# Nanobody mutations against the sulfurtransferase TusA

Target, bacterial sulfurtransferase TusA: MSEFKTIDARNTFCPGPLMELITYMKQAAVGDTLELLSTDNGTASDVPEWIDKVGHEMISSEKVGEVWHMKVRKLK

Starting nanobody (VHH), numbered sequentially along the chain: QVQLVESGGGLVQPGGSLRLSCAASGRGFEDYFINWVRQPPGKGLEWVSGIIVKYGFGVYADSVEGRFTIIRDNDKKMVYLQMTSLKTEDTAVYYCAKDAYEYISGSYYADSEGQGTQVTVSS

The structures and all effects on binding were computed predictions, not measurements.

## Design 1: p.Phe57Tyr

With p.Phe57Tyr, the nanobody was expected to be a weaker binder than the starting design. Its Phe57 had rested against target Glu49, Trp50 and Lys53, whereas the variant could not be placed reliably. The added hydroxyl may have been hard to accommodate against this helix.

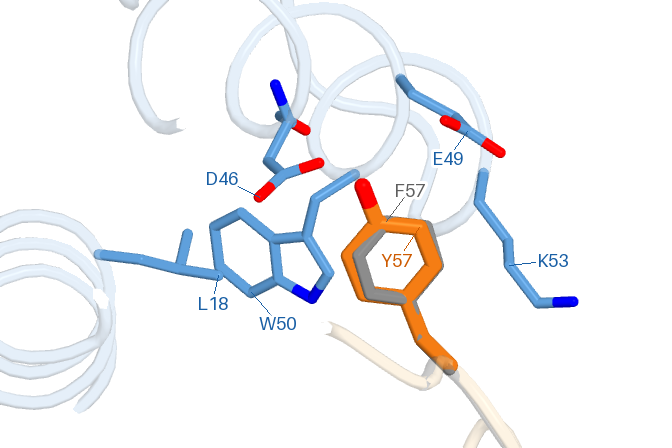
Mutation p.Phe57Tyr overlaid on the earlier pose, with the old side chain gray, the new one orange, and target Leu18, Asp46, Glu49, Trp50 and Lys53 blue. Only one of the repeated predictions is pictured each time, with dashes for its possible hydrogen bonds; the discussion ignores those that don't recur across predictions.

## Design 2: p.Ile52Phe/p.Tyr55Glu/p.Phe57Val

The combination p.Ile52Phe/p.Tyr55Glu/p.Phe57Val was expected to give a weaker binder. The original residues had together covered target Ile22, Glu49, Trp50, Lys53 and Val54. No dependable pose emerged, and the effects of the individual mutations could not be separated.

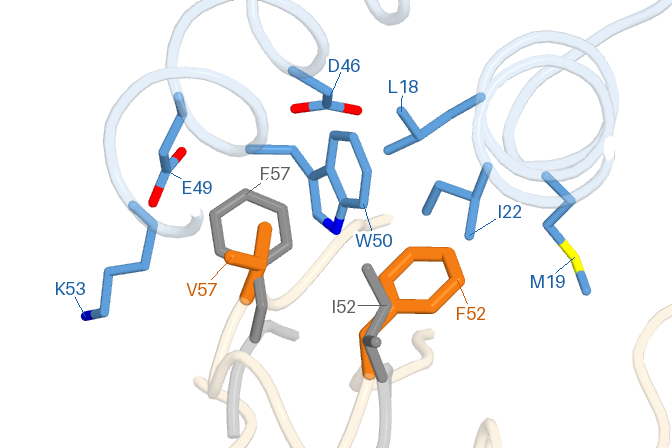
Mutations p.Phe57Val and p.Ile52Phe near target Ile22, Glu49, Trp50 and Lys53.

## Design 3: p.Val59Ile

Predicted binding was about the same after p.Val59Ile. The longer side chain kept valine's contact with target Asp46 and also reached Pro15 and Leu18. There was apparently room for it, but the extra packing brought no clear benefit, and valine stayed.

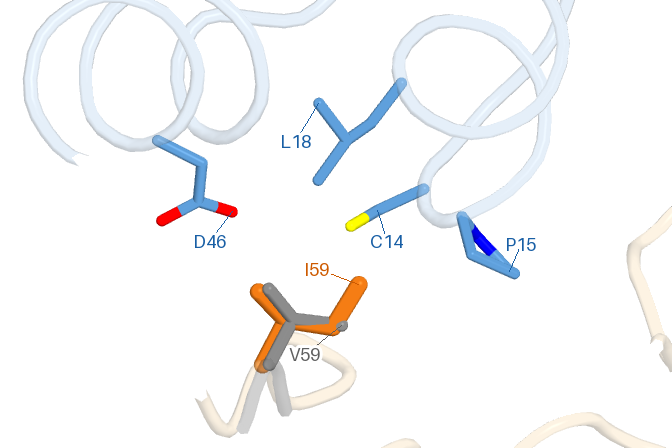
Mutation p.Val59Ile beside target Cys14, Pro15, Leu18 and Asp46.

## Design 4: p.Val59Asp

A weaker binder was expected from p.Val59Asp. Valine had touched target Asp46, so aspartate probably brought like charges together. The variant's pose was too uncertain to confirm this, and the starting sequence remained the working design.

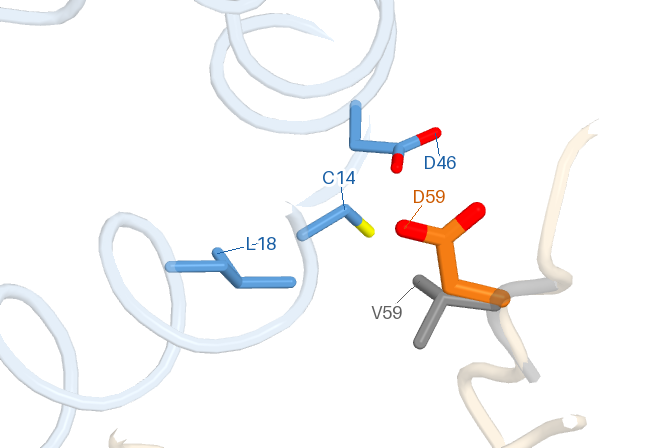
Mutation p.Val59Asp overlaid on the earlier pose, with target Cys14, Leu18 and Asp46.

## Design 5: p.Glu102Tyr

The p.Glu102Tyr variant was expected to be a stronger binder and became the working design. Glutamate had only grazed target Thr12 and Phe13. Tyrosine packed against Phe13 and formed a backbone-to-backbone hydrogen bond with it, suggesting that aromatic packing helped align the loops.

Binder Tyr101 gained packing on target Gly16 and a hydrogen bond to Glu20, and binder Phe33 reached target Ile22. The backbone hydrogen bond between binder Tyr55 and target Lys53 was lost.

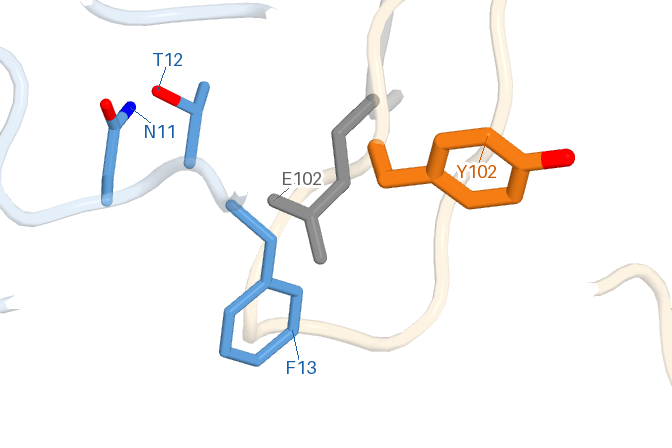
Mutation p.Glu102Tyr alongside target Asn11, Thr12 and Phe13.

## Design 6: p.Tyr103Glu

With p.Tyr103Glu, the nanobody was expected to bind about as well as before, and the mutation was not kept. Packing on target Asn11 and Thr12 faded to marginal contact. Binder Phe33 also lost target Ile22, and binder Tyr101 lost target Glu20, so these contacts seemed dispensable here.

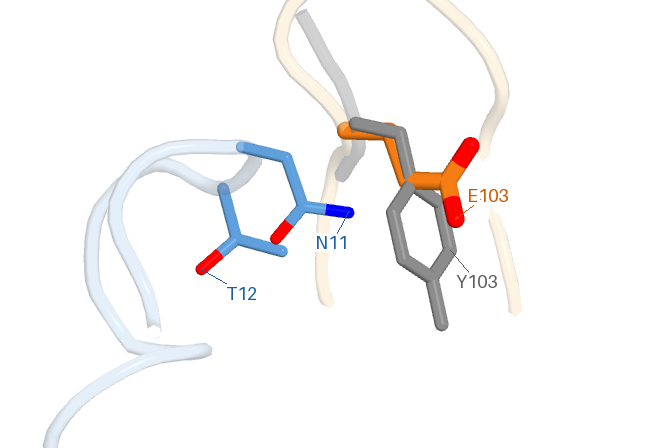
Mutation p.Tyr103Glu near target Asn11 and Thr12.

## Design 7: p.Lys54Glu

The charge reversal p.Lys54Glu was expected to make a stronger binder and was carried forward. Lysine had made no lasting contact, whereas glutamate formed a salt bridge with target Lys26. Replacing a possible repulsion with an attraction plausibly outweighed the loss of binder Tyr101's contacts with target Glu20.

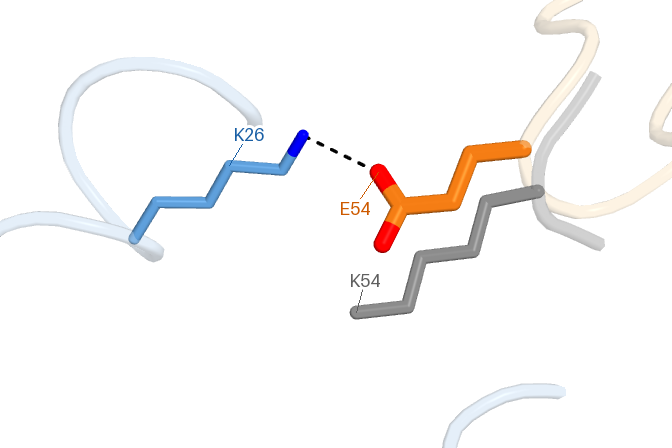
Mutation p.Lys54Glu with target Lys26.

## Design 8: p.Phe33Ile/p.Asp99Met/p.Ala100Tyr

Together, p.Phe33Ile/p.Asp99Met/p.Ala100Tyr were expected to yield a weaker binder. Binder Ile33 held target Met19 but lost Ile22. Binder Met99 gave up target Met19 and only skimmed Pro15, while the new Tyr100 found no steady partner.

Binder Tyr101 also lost its packing, and Tyr102 its hydrogen bond with target Phe13. New contacts from binder Phe57 and Val59 evidently did not compensate.

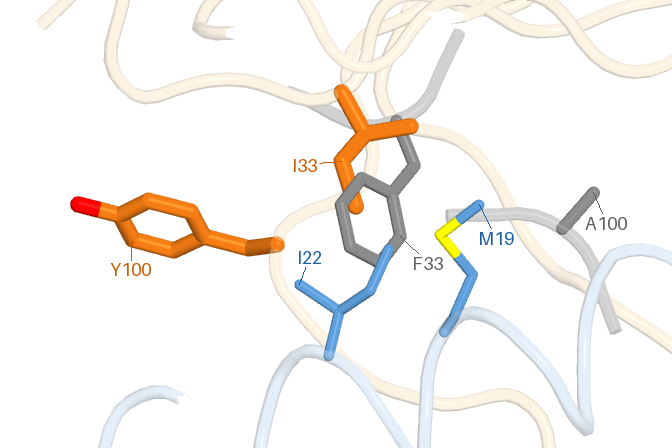
Mutations p.Phe33Ile and p.Ala100Tyr near target Met19 and Ile22.

## Design 9: p.Tyr55Asp/p.Gly56Asp/p.Tyr101Leu

A stronger binder was expected from p.Tyr55Asp/p.Gly56Asp/p.Tyr101Leu, and all three entered the working design. Binder Asp55 replaced tyrosine's packing on target Trp50 with a hydrogen bond and still touched Val54. Both new aspartates made backbone hydrogen bonds with target Lys53, whereas binder Gly56 had lacked a steady contact. Acidic groups may have suited the nearby lysine and tryptophan NH.

Binder residue 101 moved from target Gly16 and Met19 to Pro15. Binder Phe57, Tyr103 and Tyr108 gained contacts with target Asp46, Phe13 and Cys14, respectively, while the losses included the salt bridge from binder Glu54. No single mutation could take the credit.

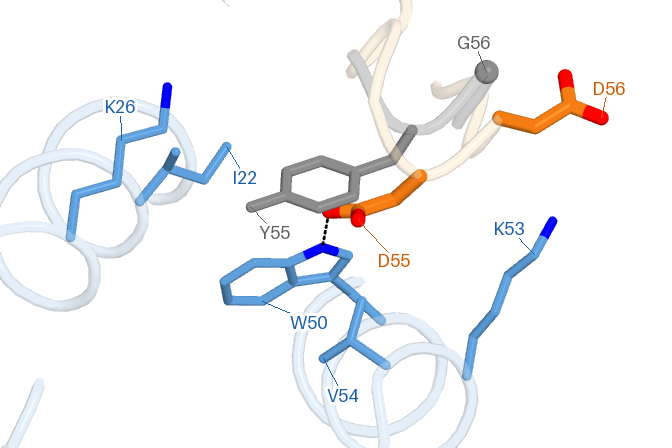
Mutations p.Tyr55Asp and p.Gly56Asp beside target Trp50, Lys53 and Val54.

## Design 10: p.Phe33Tyr

The p.Phe33Tyr variant was expected to be a much weaker binder. Phenylalanine had spanned target Pro15, Met19 and Ile22, but tyrosine retained only Met19. Its polar hydroxyl probably fitted poorly on this nonpolar patch.

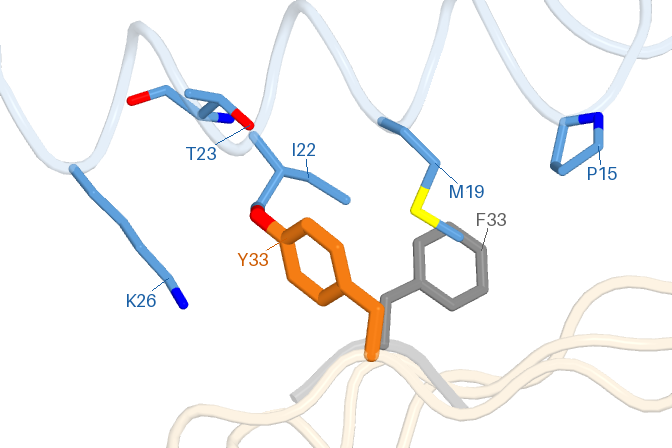
Mutation p.Phe33Tyr with target Pro15, Met19, Ile22, Thr23 and Lys26.

## Design 11: p.Phe33Leu

After p.Phe33Leu, a far weaker binder was again expected. Leucine likewise kept target Met19 and lost Pro15 and Ile22. Hydrophobicity alone therefore seemed insufficient without the reach and flat shape of the phenyl ring.

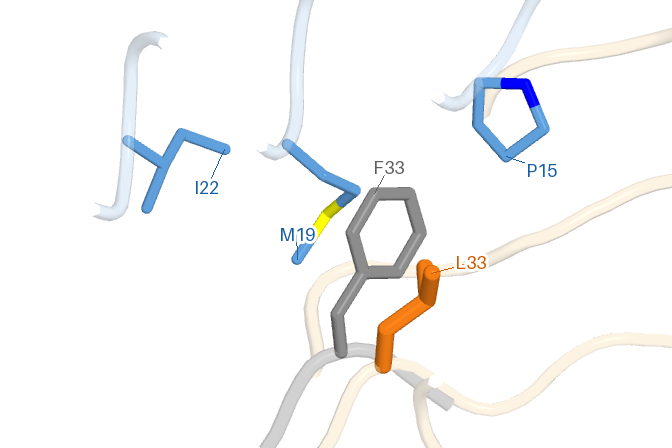
Mutation p.Phe33Leu facing target Pro15, Met19 and Ile22.

## Design 12: p.Phe33Val/p.Leu101Trp/p.Tyr108Met

Combining p.Phe33Val/p.Leu101Trp/p.Tyr108Met was expected to produce a much weaker binder. Binder Val33 reached only target Met19, while the tryptophan preserved leucine's contact with target Pro15. Methionine lacked the hydrogen bond from binder Tyr108 to the backbone of target Cys14. Given the single mutations at position 33, losing that ring was a likely contributor.

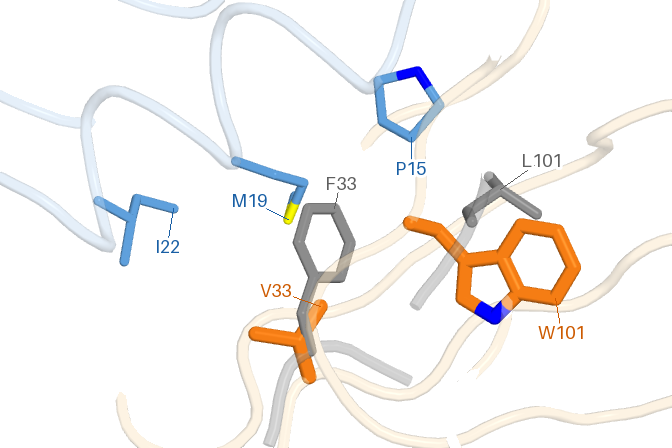
Mutations p.Phe33Val and p.Leu101Trp near target Pro15, Met19 and Ile22.

## Design 13: p.Asp55Tyr/p.Phe57Val/p.Ala100Tyr

With p.Asp55Tyr/p.Phe57Val/p.Ala100Tyr, the nanobody was expected to be a far weaker binder. The mutations removed the aspartate bonded to target Trp50 and the ring lying on target Asp46, Glu49 and Trp50. They also added bulk near target Met19. Without a trustworthy pose, the cause remained unresolved.

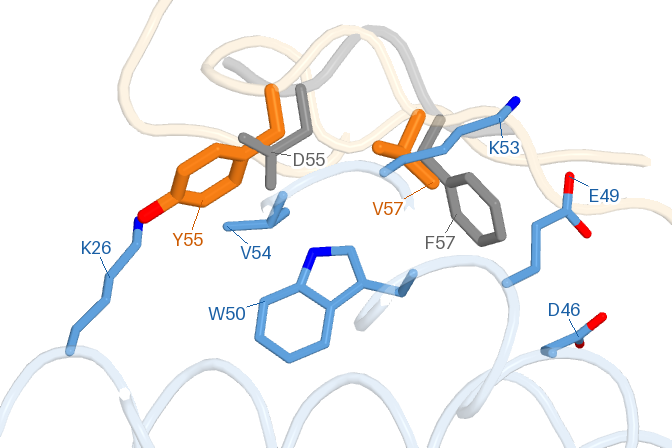
Mutations p.Phe57Val and p.Asp55Tyr with target Asp46, Glu49, Trp50, Lys53 and Val54.

## Design 14: p.Glu54Lys/p.Asp55Phe/p.Tyr103Glu

The set p.Glu54Lys/p.Asp55Phe/p.Tyr103Glu was expected to give a much weaker binder. Binder Phe55 kept the contacts with target Lys53 and Val54 but exchanged the hydrogen bond to Trp50 for packing. Binder Lys54 and Glu103 had no stable partners, and Tyr108 lost its bond to target Cys14. Removing negative charge near the target's lysines may have contributed.

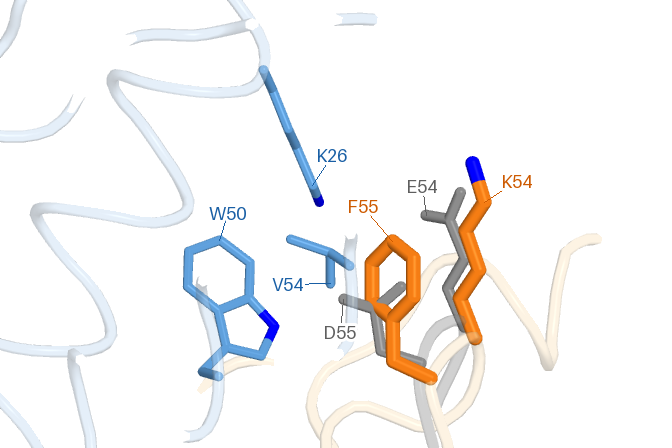
Mutations p.Asp55Phe and p.Glu54Lys beside target Lys26, Trp50 and Val54.

## Design 15: p.Asp56Ser/p.Val59Ser/p.Tyr103Glu

For p.Asp56Ser/p.Val59Ser/p.Tyr103Glu, the expectation was a far weaker binder. The aspartate had bonded with target Lys53, the valine had touched Leu18 and Asp46, and the tyrosine had leaned on Phe13. The variant's placement was too doubtful to show which contacts survived.

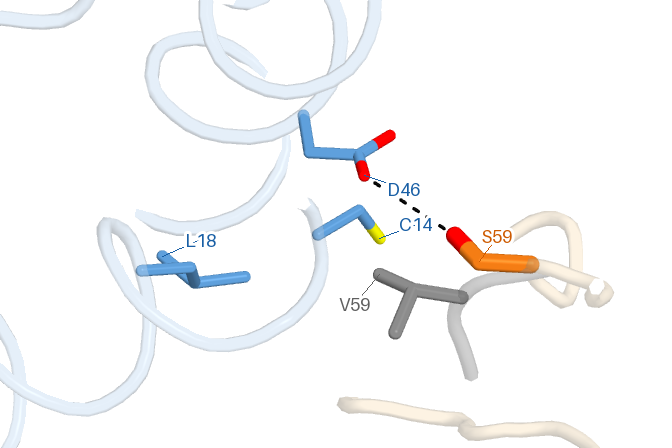
Mutation p.Val59Ser near target Cys14, Leu18 and Asp46.

## Design 16: p.Asp56Val

On its own, p.Asp56Val was expected to make a much weaker binder. The backbone hydrogen bond with target Lys53 gave way to a glancing contact, and binder Phe57 lost target Asp46. Valine removed a negative charge, and its branching may have disfavored the local backbone shape.

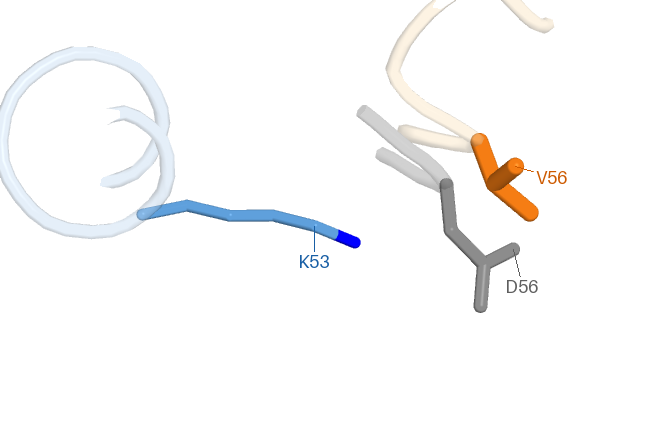
Mutation p.Asp56Val beside target Lys53.

## Design 17: p.Ile52Tyr/p.Asp56Glu/p.Phe57Asn

The p.Ile52Tyr/p.Asp56Glu/p.Phe57Asn variant was expected to be a far weaker binder, and its pose was uncertain. Binder Ile52 and Phe57 had both packed against target Trp50, so more polar replacements may have disrupted that cluster. Glutamate kept the charge at position 56, but its own effect was not isolated.

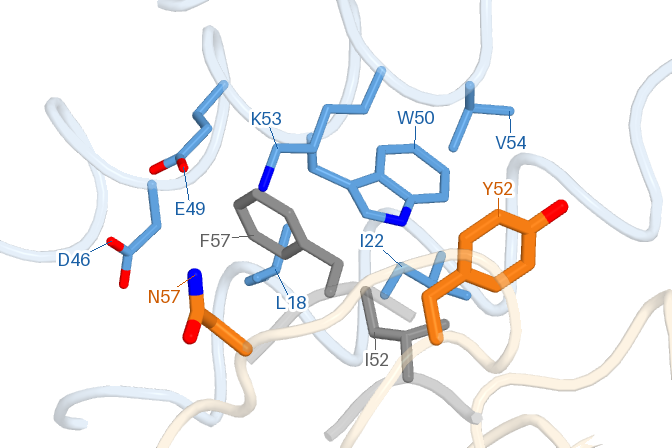
Mutations p.Ile52Tyr and p.Phe57Asn with target Ile22, Asp46, Glu49 and Trp50.

## Design 18: p.Asp56Tyr/p.Val59Asn/p.Tyr103Phe

Introducing p.Asp56Tyr/p.Val59Asn/p.Tyr103Phe was expected to leave a much weaker binder. No reliable complex was obtained, so the former contacts with target Lys53, Leu18, Asp46 and Phe13 could not be followed. Earlier single mutations made binder positions 56 and 59 plausible causes.

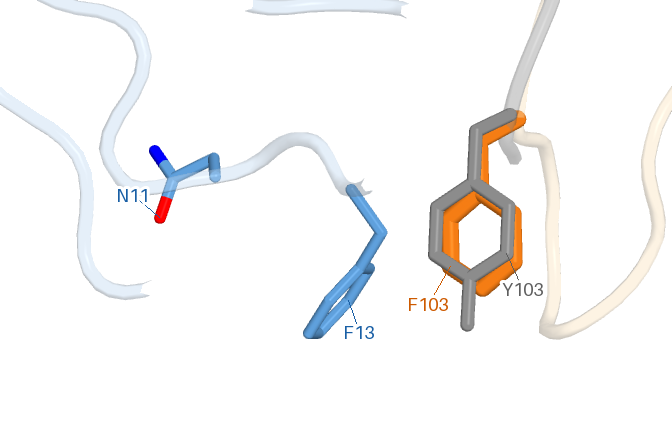
Mutation p.Tyr103Phe overlaid on the earlier pose, with target Asn11 and Phe13.

## Design 19: p.Ala100Ser/p.Tyr103Glu/p.Ile104Pro

With p.Ala100Ser/p.Tyr103Glu/p.Ile104Pro, the nanobody was expected to be a stronger binder, and the mutations were kept. The pose shifted, and binder Pro104 packed against target Thr23, whereas isoleucine had made no persistent contact. Binder Ser100 and Glu103 gave up their predecessors' faint touch on target Met19 and packing on Phe13, respectively.

Binder Leu101 left target Pro15 for a backbone hydrogen bond with Thr23 and packing on Lys26. Binder Glu54 regained its salt bridge to target Lys26, while binder Tyr108 lost its bond to target Cys14. Proline may have stiffened the loop in a useful shape, although it was not tested alone.

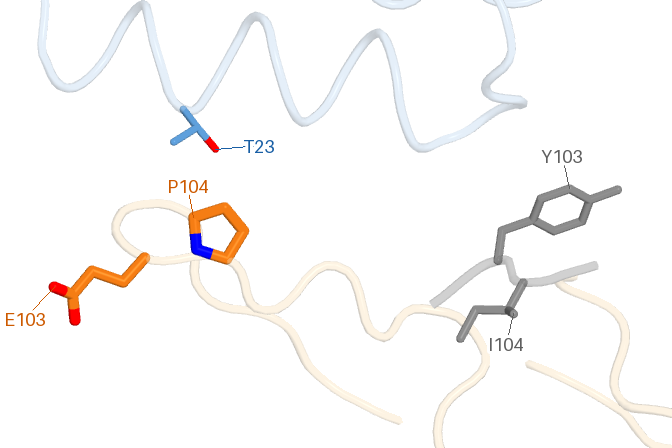
Mutations p.Tyr103Glu and p.Ile104Pro near target Thr23, with the old binder overlaid on the new pose.

## Final design

Design 19 was the best overall. It was expected to be a far stronger binder than the starting nanobody, and its interface was modelled with confidence. It carried p.Lys54Glu/p.Tyr55Asp/p.Gly56Asp/p.Ala100Ser/p.Tyr101Leu/p.Glu102Tyr/p.Tyr103Glu/p.Ile104Pro.

Final sequence: QVQLVESGGGLVQPGGSLRLSCAASGRGFEDYFINWVRQPPGKGLEWVSGIIVEDDFGVYADSVEGRFTIIRDNDKKMVYLQMTSLKTEDTAVYYCAKDSLYEPSGSYYADSEGQGTQVTVSS

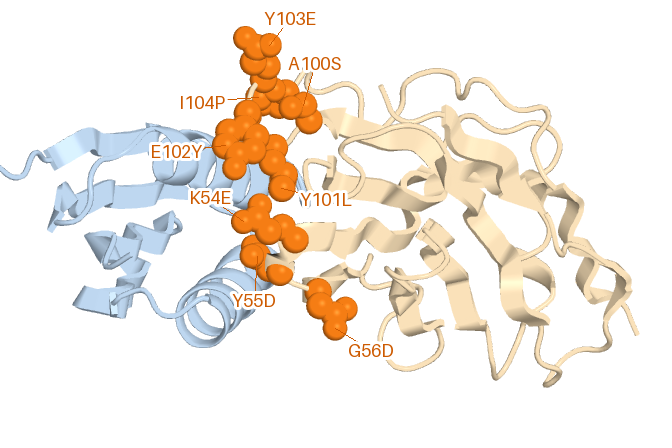
The whole final complex, with the target pale blue, the binder pale orange and side chains that differ from the start as orange spheres.

## What TusA favored in a binder

The predictions favored a hydrophobic center, with binder Phe33, Trp47, Ile52 and Tyr108 covering target Cys14, Pro15, Met19 and Ile22. Beside it, binder Phe57 and a small aliphatic residue at 59, valine or isoleucine, suited the target helix bearing Asp46 and Trp50.

They also favored acidic residues at binder positions 54 to 56, facing target Lys26, Trp50 and Lys53. In the final pose, binder Leu101, Tyr102 and Pro104 supplied packing around target Thr23 and Lys26, although this loop's partners changed with its sequence.

The predictions argued against tyrosine at binder position 33 or 57, a smaller aliphatic residue at 33, valine at 56, and aspartate at 59, opposite target Asp46.